Interviewer: What surface does this antibody Fv cover?

Designer: A patch of loops and helix on a glutaredoxin domain-containing protein from the Bacillus cereus group, mixing charged and hydrophobic side chains. All structures and binding effects here come from computed models of the complex, not from measurement.

Interviewer: The target is MKEIILYGHDRCPYCVNAKDWLGKNSIPFLMKDITIKENADEYAQYNEQGVPLLVVKDLENQTEEKLLGFNPDSYAKKIGK

The starting Fv is VH: QVQLVQSGGGLVKPGGSLRLSCAASGFTVSSHSMSWIRQAPGKGLEWVSDIKIERGITEYADFVKGRLTISRDNVKNSMYLHMNSLRVEDTAVYYCARLQTDLDVWGQGTLVTVSA VL: EIVMTQSPGTLSLSPGETATLSCRASQMSPFNLLAWYQQRRGQAPRLLIYGASFRATDTPDRFRGSGSGTDFILTISRLEPEDFAVYYCQYESVGGKTFGQGTKLEIK

Co-folded model of the target and the binder:
Amino acid sequence: MKEIILYGHDRCPYCVNAKDWLGKNSIPFLMKDITIKENADEYAQYNEQGVPLLVVKDLENQTEEKLLGFNPDSYAKKIGK
Amino acid sequence: QVQLVQSGGGLVKPGGSLRLSCAASGFTVSSHSMSWIRQAPGKGLEWVSDIKIERGITEYADFVKGRLTISRDNVKNSMYLHMNSLRVEDTAVYYCARLQTDLDVWGQGTLVTVSA
Amino acid sequence: EIVMTQSPGTLSLSPGETATLSCRASQMSPFNLLAWYQQRRGQAPRLLIYGASFRATDTPDRFRGSGSGTDFILTISRLEPEDFAVYYCQYESVGGKTFGQGTKLEIK
């Protein structure tokens, strides 16, 4: 069981591409717009520079992984496609 | 054709209320962040409020502080600015705008005059 | 709070000349989302430049945006009569947007 969060904003082309890829692959995810204050504070805790930031939480094993930027092959491996 | 058509302005006394309307055509209002921007006579542009795609979260400039409220109606494909406790300094032309690359589509503007 | 300061306040030039408009943010935003808007008298603003340097739809290539961080420039080459208008920069910050006070480009 995995929870998928995508941090970014809609004026970022790589963020748009990431959203499109997740949608085309029928992968449920939460988009968190970091122009919103609460999301920006949450995003800052990952200590990353740049968007999109994909966070994949494995709820069964209580682990999480993060992937900066959009790359379809990396997304597929991280999500298990 | 993408368009924003505004209505609902007018003359009101201090302490009064108005609702400004912004009707969208050519796109779905809930598919974009939307903004209200105002311009006092002879002055520059000032951001008032946003409504975001994400859960319709709203954000406001500090000067608004509960007096103005942005909302949208997905059935009517429209955005609103609910204005209460109006002050003379709220006198301005109010614009609605759509966010895509940035504020790429603007309404024609609606004048709100607050005068005793 | 981020304050945007435009300079000059007024710029008087003739058609055919090159205008250079400056916009400075009081502090850096994490987004680098700077836009330039044109407002002709009696009209709504119009998006010219987004992301500091990308031309919006129908923006002539004589309009060029540059800069990053806190310092941004709009350059308008070969000024046309329709270019004499007011120009606003706008910066995206966390939780809000800020416009500069405007630069009026007027015919000499």

How do they meet?

Designer: Numbering runs sequentially along each chain; binder residues are marked heavy or light, and the rest are the target's. Heavy CDR-H2 surrounds Ile36, light Phe31 covers Ile34 and Thr35, and heavy Asp102 and light Glu92 form salt bridges with Arg11. Each step mutates the parent, the best design so far.

Interviewer: What comes of heavy Thr58→Lys + Gln100→Tyr + Thr101→Gly?

Designer: It is far less likely to bind, by the model. The original CDR-H3 pair only brushes Arg11, and heavy 58 in CDR-H2 has no lasting contact. The variant cannot be placed reliably, so contacts offer no explanation.

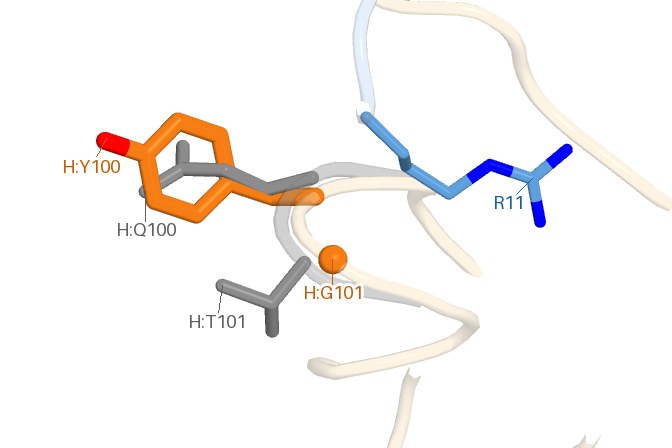
Heavy Gln100→Tyr + Thr101→Gly laid onto the parent's pose near Arg11, with old side chains gray, new ones orange and target residues blue. Throughout, dashed lines are the polar contacts of just the one model drawn; some don't hold up in repeat predictions, and the text doesn't count them.

Interviewer: And heavy Gln100→Tyr + Thr101→Gly with light Ser29→Val, in CDR-L1?

Designer: That is predicted to destabilize the complex greatly. Heavy Tyr100 reaches Val16 and heavy Gly101 bonds to Arg11's backbone, but light Phe31 and Glu92 leave Thr35, perhaps offsetting those gains. Light 29 stays off the target.

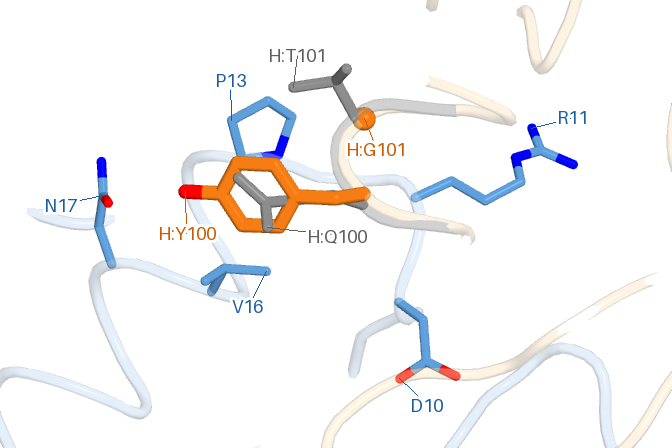
Heavy Gln100→Tyr + Thr101→Gly near Asp10, Arg11 and Val16, with the old binder laid onto the new pose.

Interviewer: What about heavy Gln100→Tyr + Thr101→Gly + Leu103→Lys, all in CDR-H3?

Designer: By the model, this is far more likely to bind, and it becomes the parent. Heavy Tyr100 rests against Asp10, while the heavy Gly101 backbone hydrogen-bonds to Asp10 and Arg11. New salt bridges join heavy Asp104 to Arg11 and heavy Arg55 to Glu38. Heavy 103 makes no steady contact before or after, yet the other two mutations fared badly in different company, so lysine may help indirectly by shaping the loop.

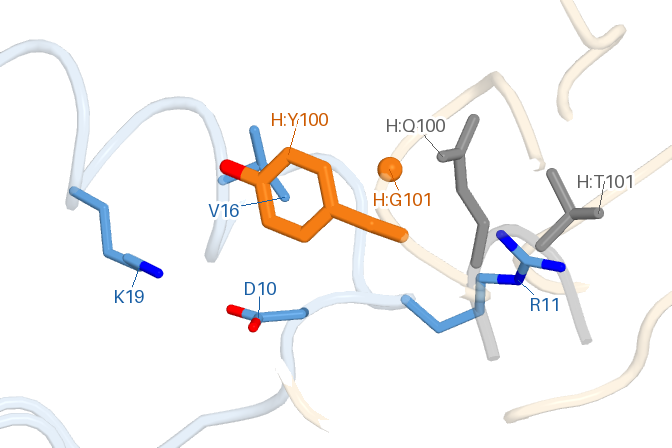
Heavy Gln100→Tyr + Thr101→Gly beside Asp10 and Arg11.

Interviewer: Suppose that loop takes heavy Tyr100→Pro + Gly101→Ser + Lys103→Ser.

Designer: The complex is predicted to be destabilized. Heavy Pro100 trades the ring's contact with Asp10 for a backbone bond to Arg11, heavy Ser101 keeps the Asp10 bond, and heavy 103 remains clear. Losing the heavy Asp104 salt bridge may be the cost.

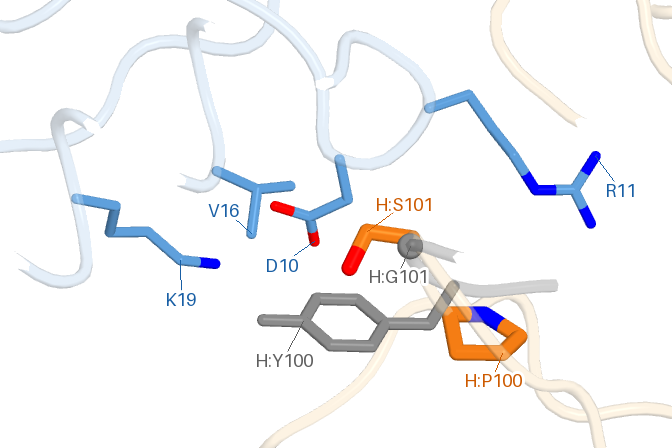
Heavy Tyr100→Pro + Gly101→Ser near Asp10 and Arg11.

Interviewer: How does heavy Arg55→Gly + Leu99→Lys with light Pro30→Leu + Glu92→Asp fare?

Designer: It is less likely to bind, by the model. Light Asp92, in CDR-L3, adds a hydrogen bond to His9, and light 30 loses its faint touch on Gln49 and Gly50. Heavy Gly55 gives up the Glu38 salt bridge, and heavy Lys99 puts positive charge beside Arg11; both plausibly hurt.

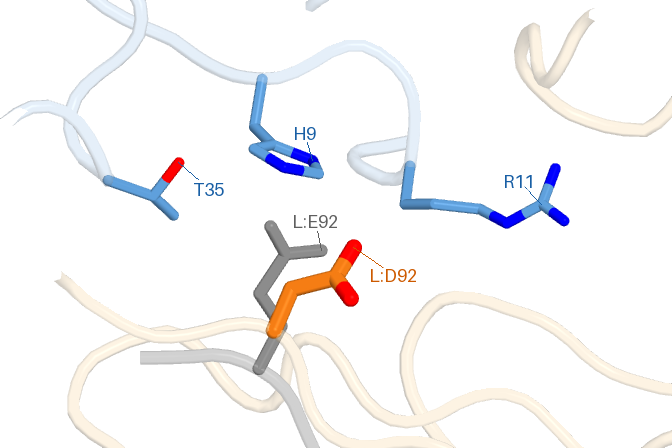
Light Glu92→Asp near His9, Arg11 and Thr35.

Interviewer: Take heavy Glu54→Lys + Tyr100→Arg with light Leu33→Val + Phe54→Trp.

Designer: A large destabilization is predicted. Heavy 54, in CDR-H2, loses Ile36 and its hydrogen bond to Asn39, while heavy Arg100 approaches the like-charged Lys19. The shorter light Val33, in CDR-L1, keeps His9 but misses Cys12. In CDR-L2, light Trp54 still covers Pro13 and Tyr14.

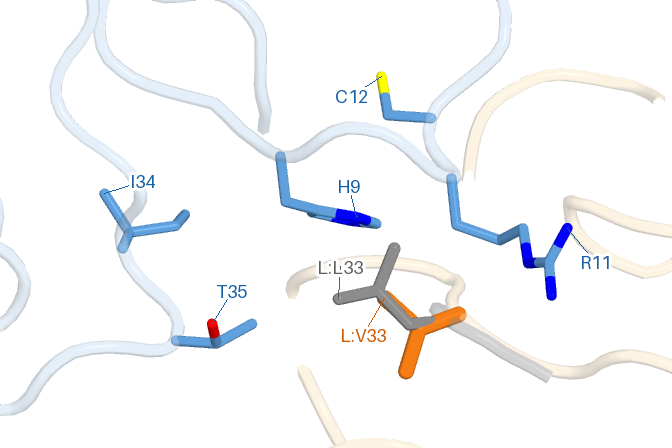
Light Leu33→Val near His9, Arg11 and Cys12.

Interviewer: What do light Phe31→Pro + Leu33→Asp do in CDR-L1?

Designer: The modelled likelihood of binding is about unchanged, so the parent stays. Light 31 leaves Ile34, Tyr43, Gly50 and Val51 for His9 and Thr35. Light Asp33 swaps Cys12 for Arg11, where its negative charge might compensate for the lost hydrophobic contact.

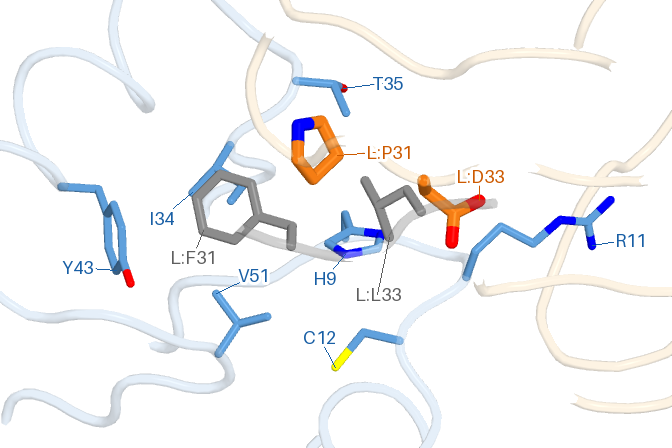
Light Phe31→Pro + Leu33→Asp among His9, Arg11, Ile34 and Tyr43.

Interviewer: Consider heavy Ser33→Tyr + Asp104→Glu with light Gly95→Asn.

Designer: Binding becomes much less likely, by the model, with no dependable placement to inspect. In the parent, heavy Ser33 in CDR-H1 has no steady contact, heavy Asp104 pairs with Arg11, and light Gly95 in CDR-L3 bonds to Thr35's backbone. The responsible mutation is unclear.

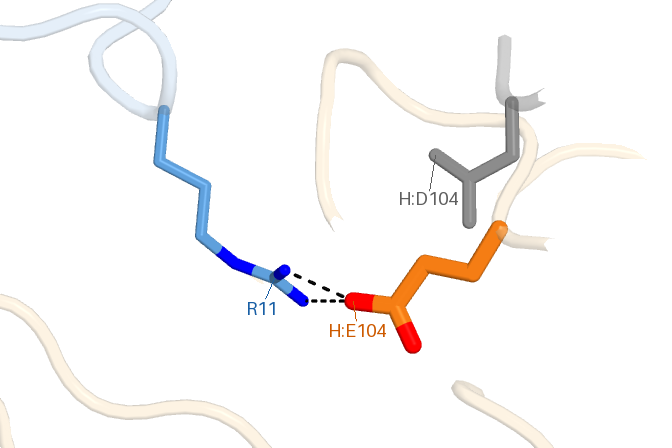
Heavy Asp104→Glu with Arg11.

Interviewer: And heavy Ser33→Asp + Lys52→Tyr + Asp104→Ile?

Designer: These are predicted to destabilize the complex severely, and the pose is again uncertain. In the parent, heavy Lys52 in CDR-H2 pairs with target Asp33, hydrogen-bonds to Thr35 and lies along Ile36. Neither tyrosine there nor isoleucine at heavy 104 can form a salt bridge, a possible reason.

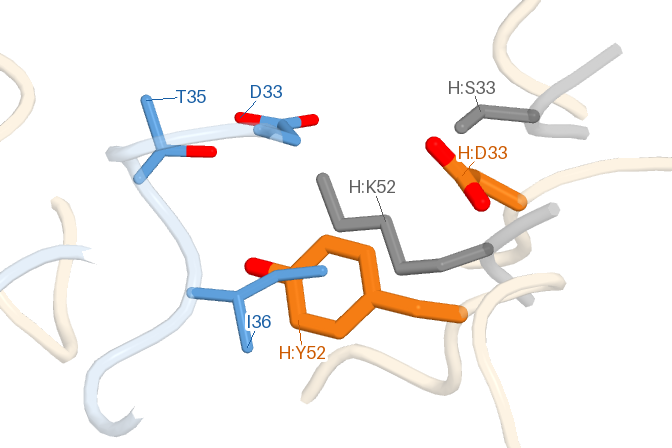
Heavy Lys52→Tyr + Ser33→Asp near target Asp33, Thr35 and Ile36.

Interviewer: What follows from heavy Glu59→Ile + Leu99→Asp + Tyr100→Asn with light Val94→His?

Designer: The model makes this much less likely to bind. Heavy Asp99 gains a salt bridge to Arg11, but heavy Asp104 loses its own, and heavy Asn100 only grazes Asp10. Light 94, in CDR-L3, exchanges Lys37 and Ala40 for a bond to Thr35's backbone, while heavy 59 in CDR-H2 loses marginal contacts. A new charge pair apparently cannot cover these losses.

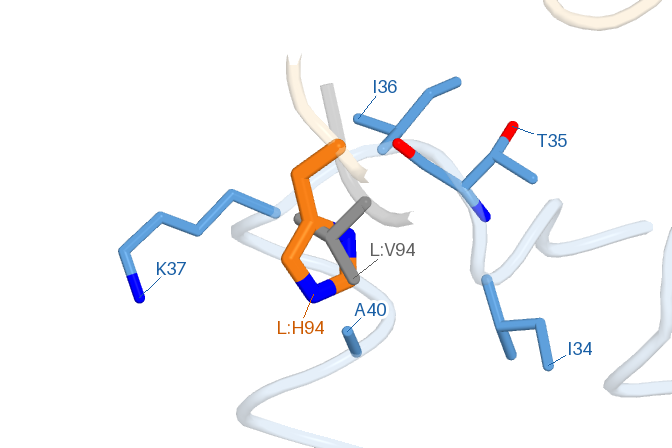
Light Val94→His near Thr35, Lys37 and Ala40.

Interviewer: How about heavy Ile57→Asn with light Pro30→Asp + Gly95→Asn?

Designer: Predicted stability falls sharply. Heavy Asn57, in CDR-H2, still meets Ile36, but offers a polar group to a hydrophobic partner. Light Asp30 drifts from the target, and light Asn95 loses the Thr35 bond, which may depend on glycine's flexibility.

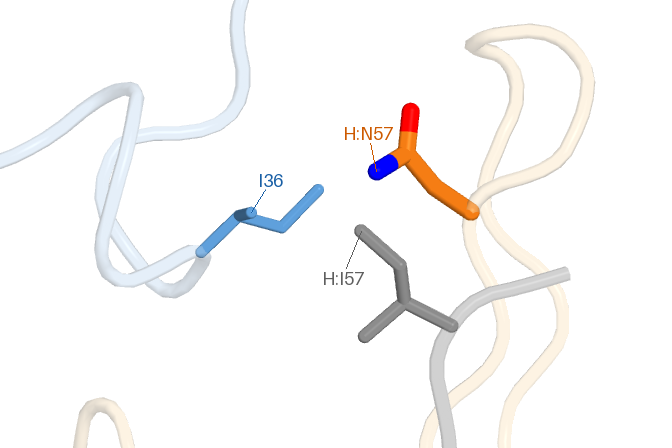
Heavy Ile57→Asn beside Ile36.

Interviewer: What is the effect of light Pro30→Arg + Glu92→Asp?

Designer: The pair is predicted to stabilize the complex and is carried forward. Where proline merely skimmed Gln49 and Gly50, the long arginine donates a hydrogen bond to Glu48's backbone. Light 92 keeps its contact with His9. The new bond may help, though neither mutation is tested alone.

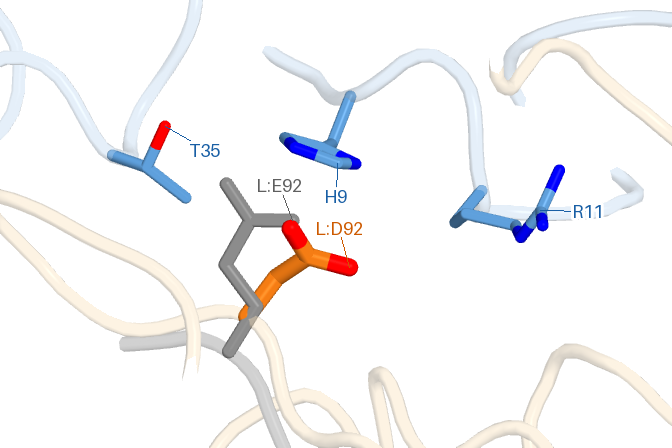
Light Glu92→Asp beside His9 and Arg11.

Interviewer: And heavy Asp102→Ser in CDR-H3 with light Ala52→Val in CDR-L2?

Designer: Predicted stability hardly moves, and the parent remains. Neither position holds a steady contact either way; heavy Asp102 no longer has its starting salt bridge to lose.

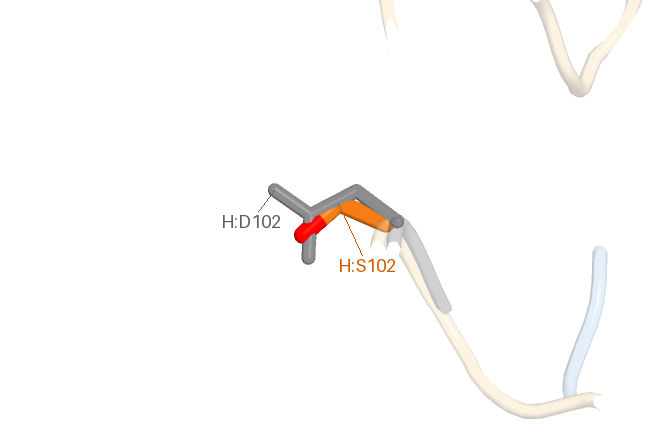
Heavy Asp102→Ser, with no target residue close enough to draw.

Interviewer: What about heavy His32→Tyr in CDR-H1 + Thr58→Lys with light Ser29→Val + Ala52→Val?

Designer: This is more likely to bind, by the model, and becomes the parent. None of these positions steadily touches the target, before or after. Light Phe31 gains Gln49 while light Arg30 loses its Glu48 bond, so contacts don't really explain the improvement.

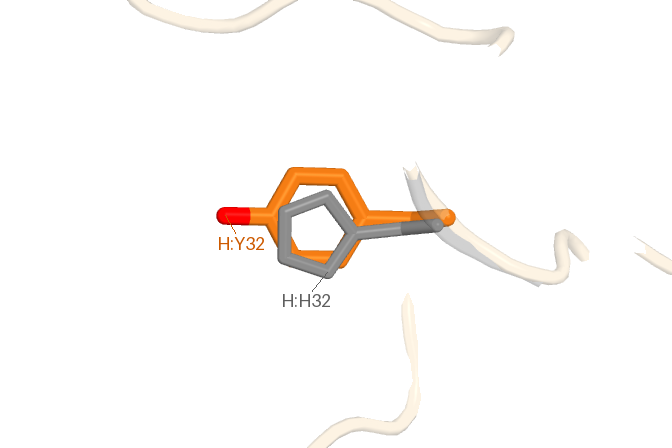
Heavy His32→Tyr, with no target residue near enough to show.

Interviewer: Take heavy Tyr100→Arg with light Phe31→Leu + Asp92→Glu.

Designer: Together they are predicted to destabilize the complex greatly. Light Leu31 keeps Ile34, Gly50 and Val51 but misses Tyr43 and Gln49, while light Glu92 adds Arg11 to His9. Heavy Arg100 still meets Asp10, though its charge may suit the neighborhood of Arg11 and Lys19 poorly.

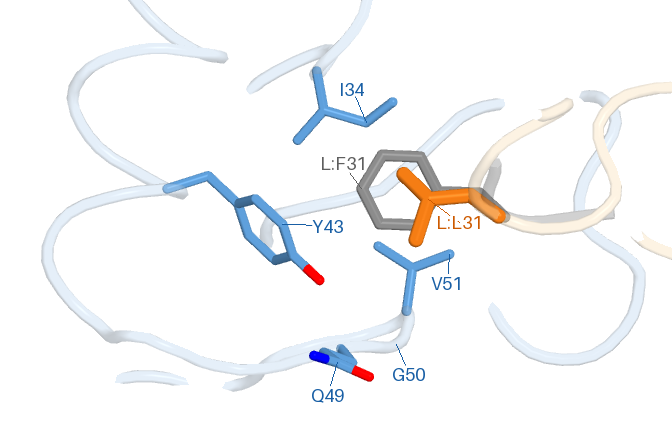
Light Phe31→Leu among Ile34, Tyr43, Gln49, Gly50 and Val51.

Interviewer: How does heavy Glu54→Trp + Asp104→Glu with light Ser93→Asn compare?

Designer: It is less likely to bind, by the model. Heavy Trp54 spreads over Leu30, Lys32, Ile36 and Asn39 but drops the Asn39 hydrogen bond, and light 93 in CDR-L3 still just grazes Thr35. Heavy Glu104 keeps the salt bridge, yet heavy Gly101 and light Leu47 lose Arg11, suggesting a disturbed fit.

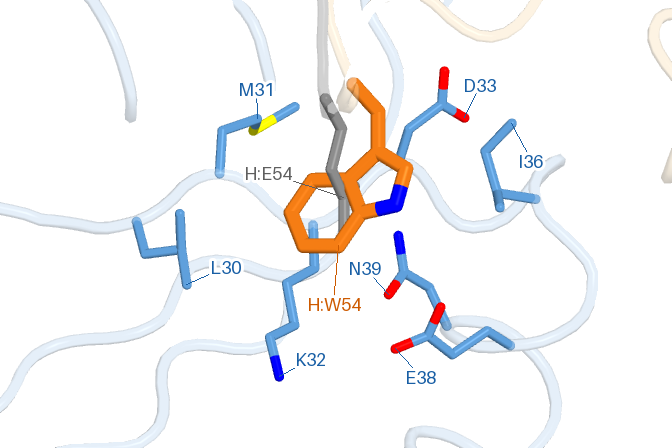
Heavy Glu54→Trp near Leu30, Lys32, Ile36 and Asn39.

Interviewer: And light Leu33→Ile + Phe54→Asn?

Designer: The prediction is a destabilized complex. Light Ile33 keeps His9 and Arg11 but loses Cys12. Light Asn54 leaves Tyr14 and scarcely reaches Pro13, probably because it lacks a ring to lay against them.

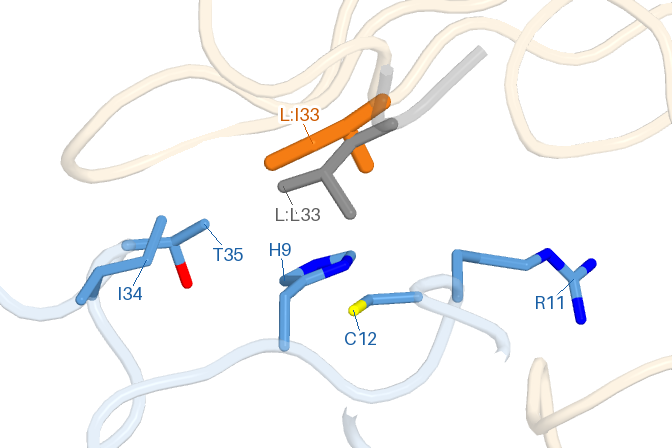
Light Leu33→Ile near His9, Arg11 and Cys12.

Interviewer: What of heavy Gly101→Ser with light Phe54→Tyr?

Designer: It is about as likely to bind as the parent, by the model, and is not kept. Heavy Ser101 preserves the backbone bonds to Asp10 and Arg11 and touches Val16. Light Tyr54 loses Tyr14 but holds Pro13. Both conservative changes seem tolerated.

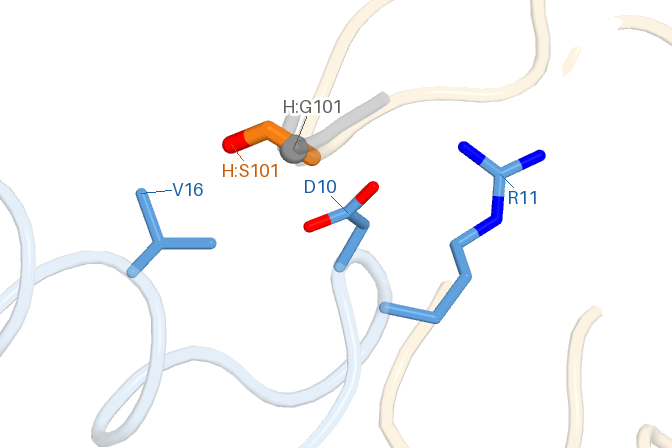
Heavy Gly101→Ser beside Asp10, Arg11 and Val16.

Interviewer: Which design is best overall?

Designer: The one with heavy His32→Tyr + Thr58→Lys + Gln100→Tyr + Thr101→Gly + Leu103→Lys and light Ser29→Val + Pro30→Arg + Ala52→Val + Glu92→Asp. By the model it is far more likely to bind than the start, and its interface is confidently predicted.

Its sequence is VH: QVQLVQSGGGLVKPGGSLRLSCAASGFTVSSYSMSWIRQAPGKGLEWVSDIKIERGIKEYADFVKGRLTISRDNVKNSMYLHMNSLRVEDTAVYYCARLYGDKDVWGQGTLVTVSA VL: EIVMTQSPGTLSLSPGETATLSCRASQMVRFNLLAWYQQRRGQAPRLLIYGVSFRATDTPDRFRGSGSGTDFILTISRLEPEDFAVYYCQYDSVGGKTFGQGTKLEIK

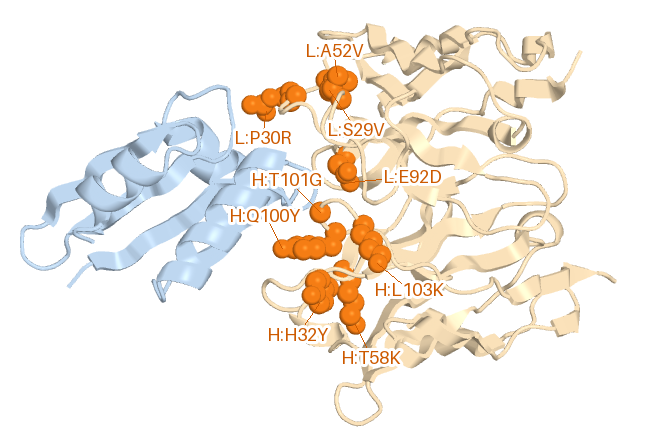
The whole final complex, target pale blue and binder pale orange, with side chains that differ from the start as orange spheres.

Interviewer: So what does this target want from a binder?

Designer: The predictions favor enclosing Arg11 with an aspartate at heavy 104, the light framework's Tyr37, Leu47 and Tyr50, and backbone bonding from a small residue at heavy 101. Tyrosine at heavy 100 suits Asp10, with lysine at heavy 103 perhaps supporting the loop.

Around Ile36, they favor hydrophobic heavy Ile57 and charged partners: heavy Lys52 for Asp33, Glu54 for Asn39 and Arg55 for Glu38. Light Gly95 bonds to Thr35, light Leu33 and Asp92 meet His9, and an aromatic ring at light 54 covers Pro13. Light Phe31 fills the patch around Ile34 and Val51, although proline there with light Asp33 is tolerated.

They disfavor positive side chains at heavy 99 or 100, near Arg11 and Lys19, and giving up the salt bridges or the Thr35 backbone bond. Since mutations always come in groups, each single-position preference remains an inference.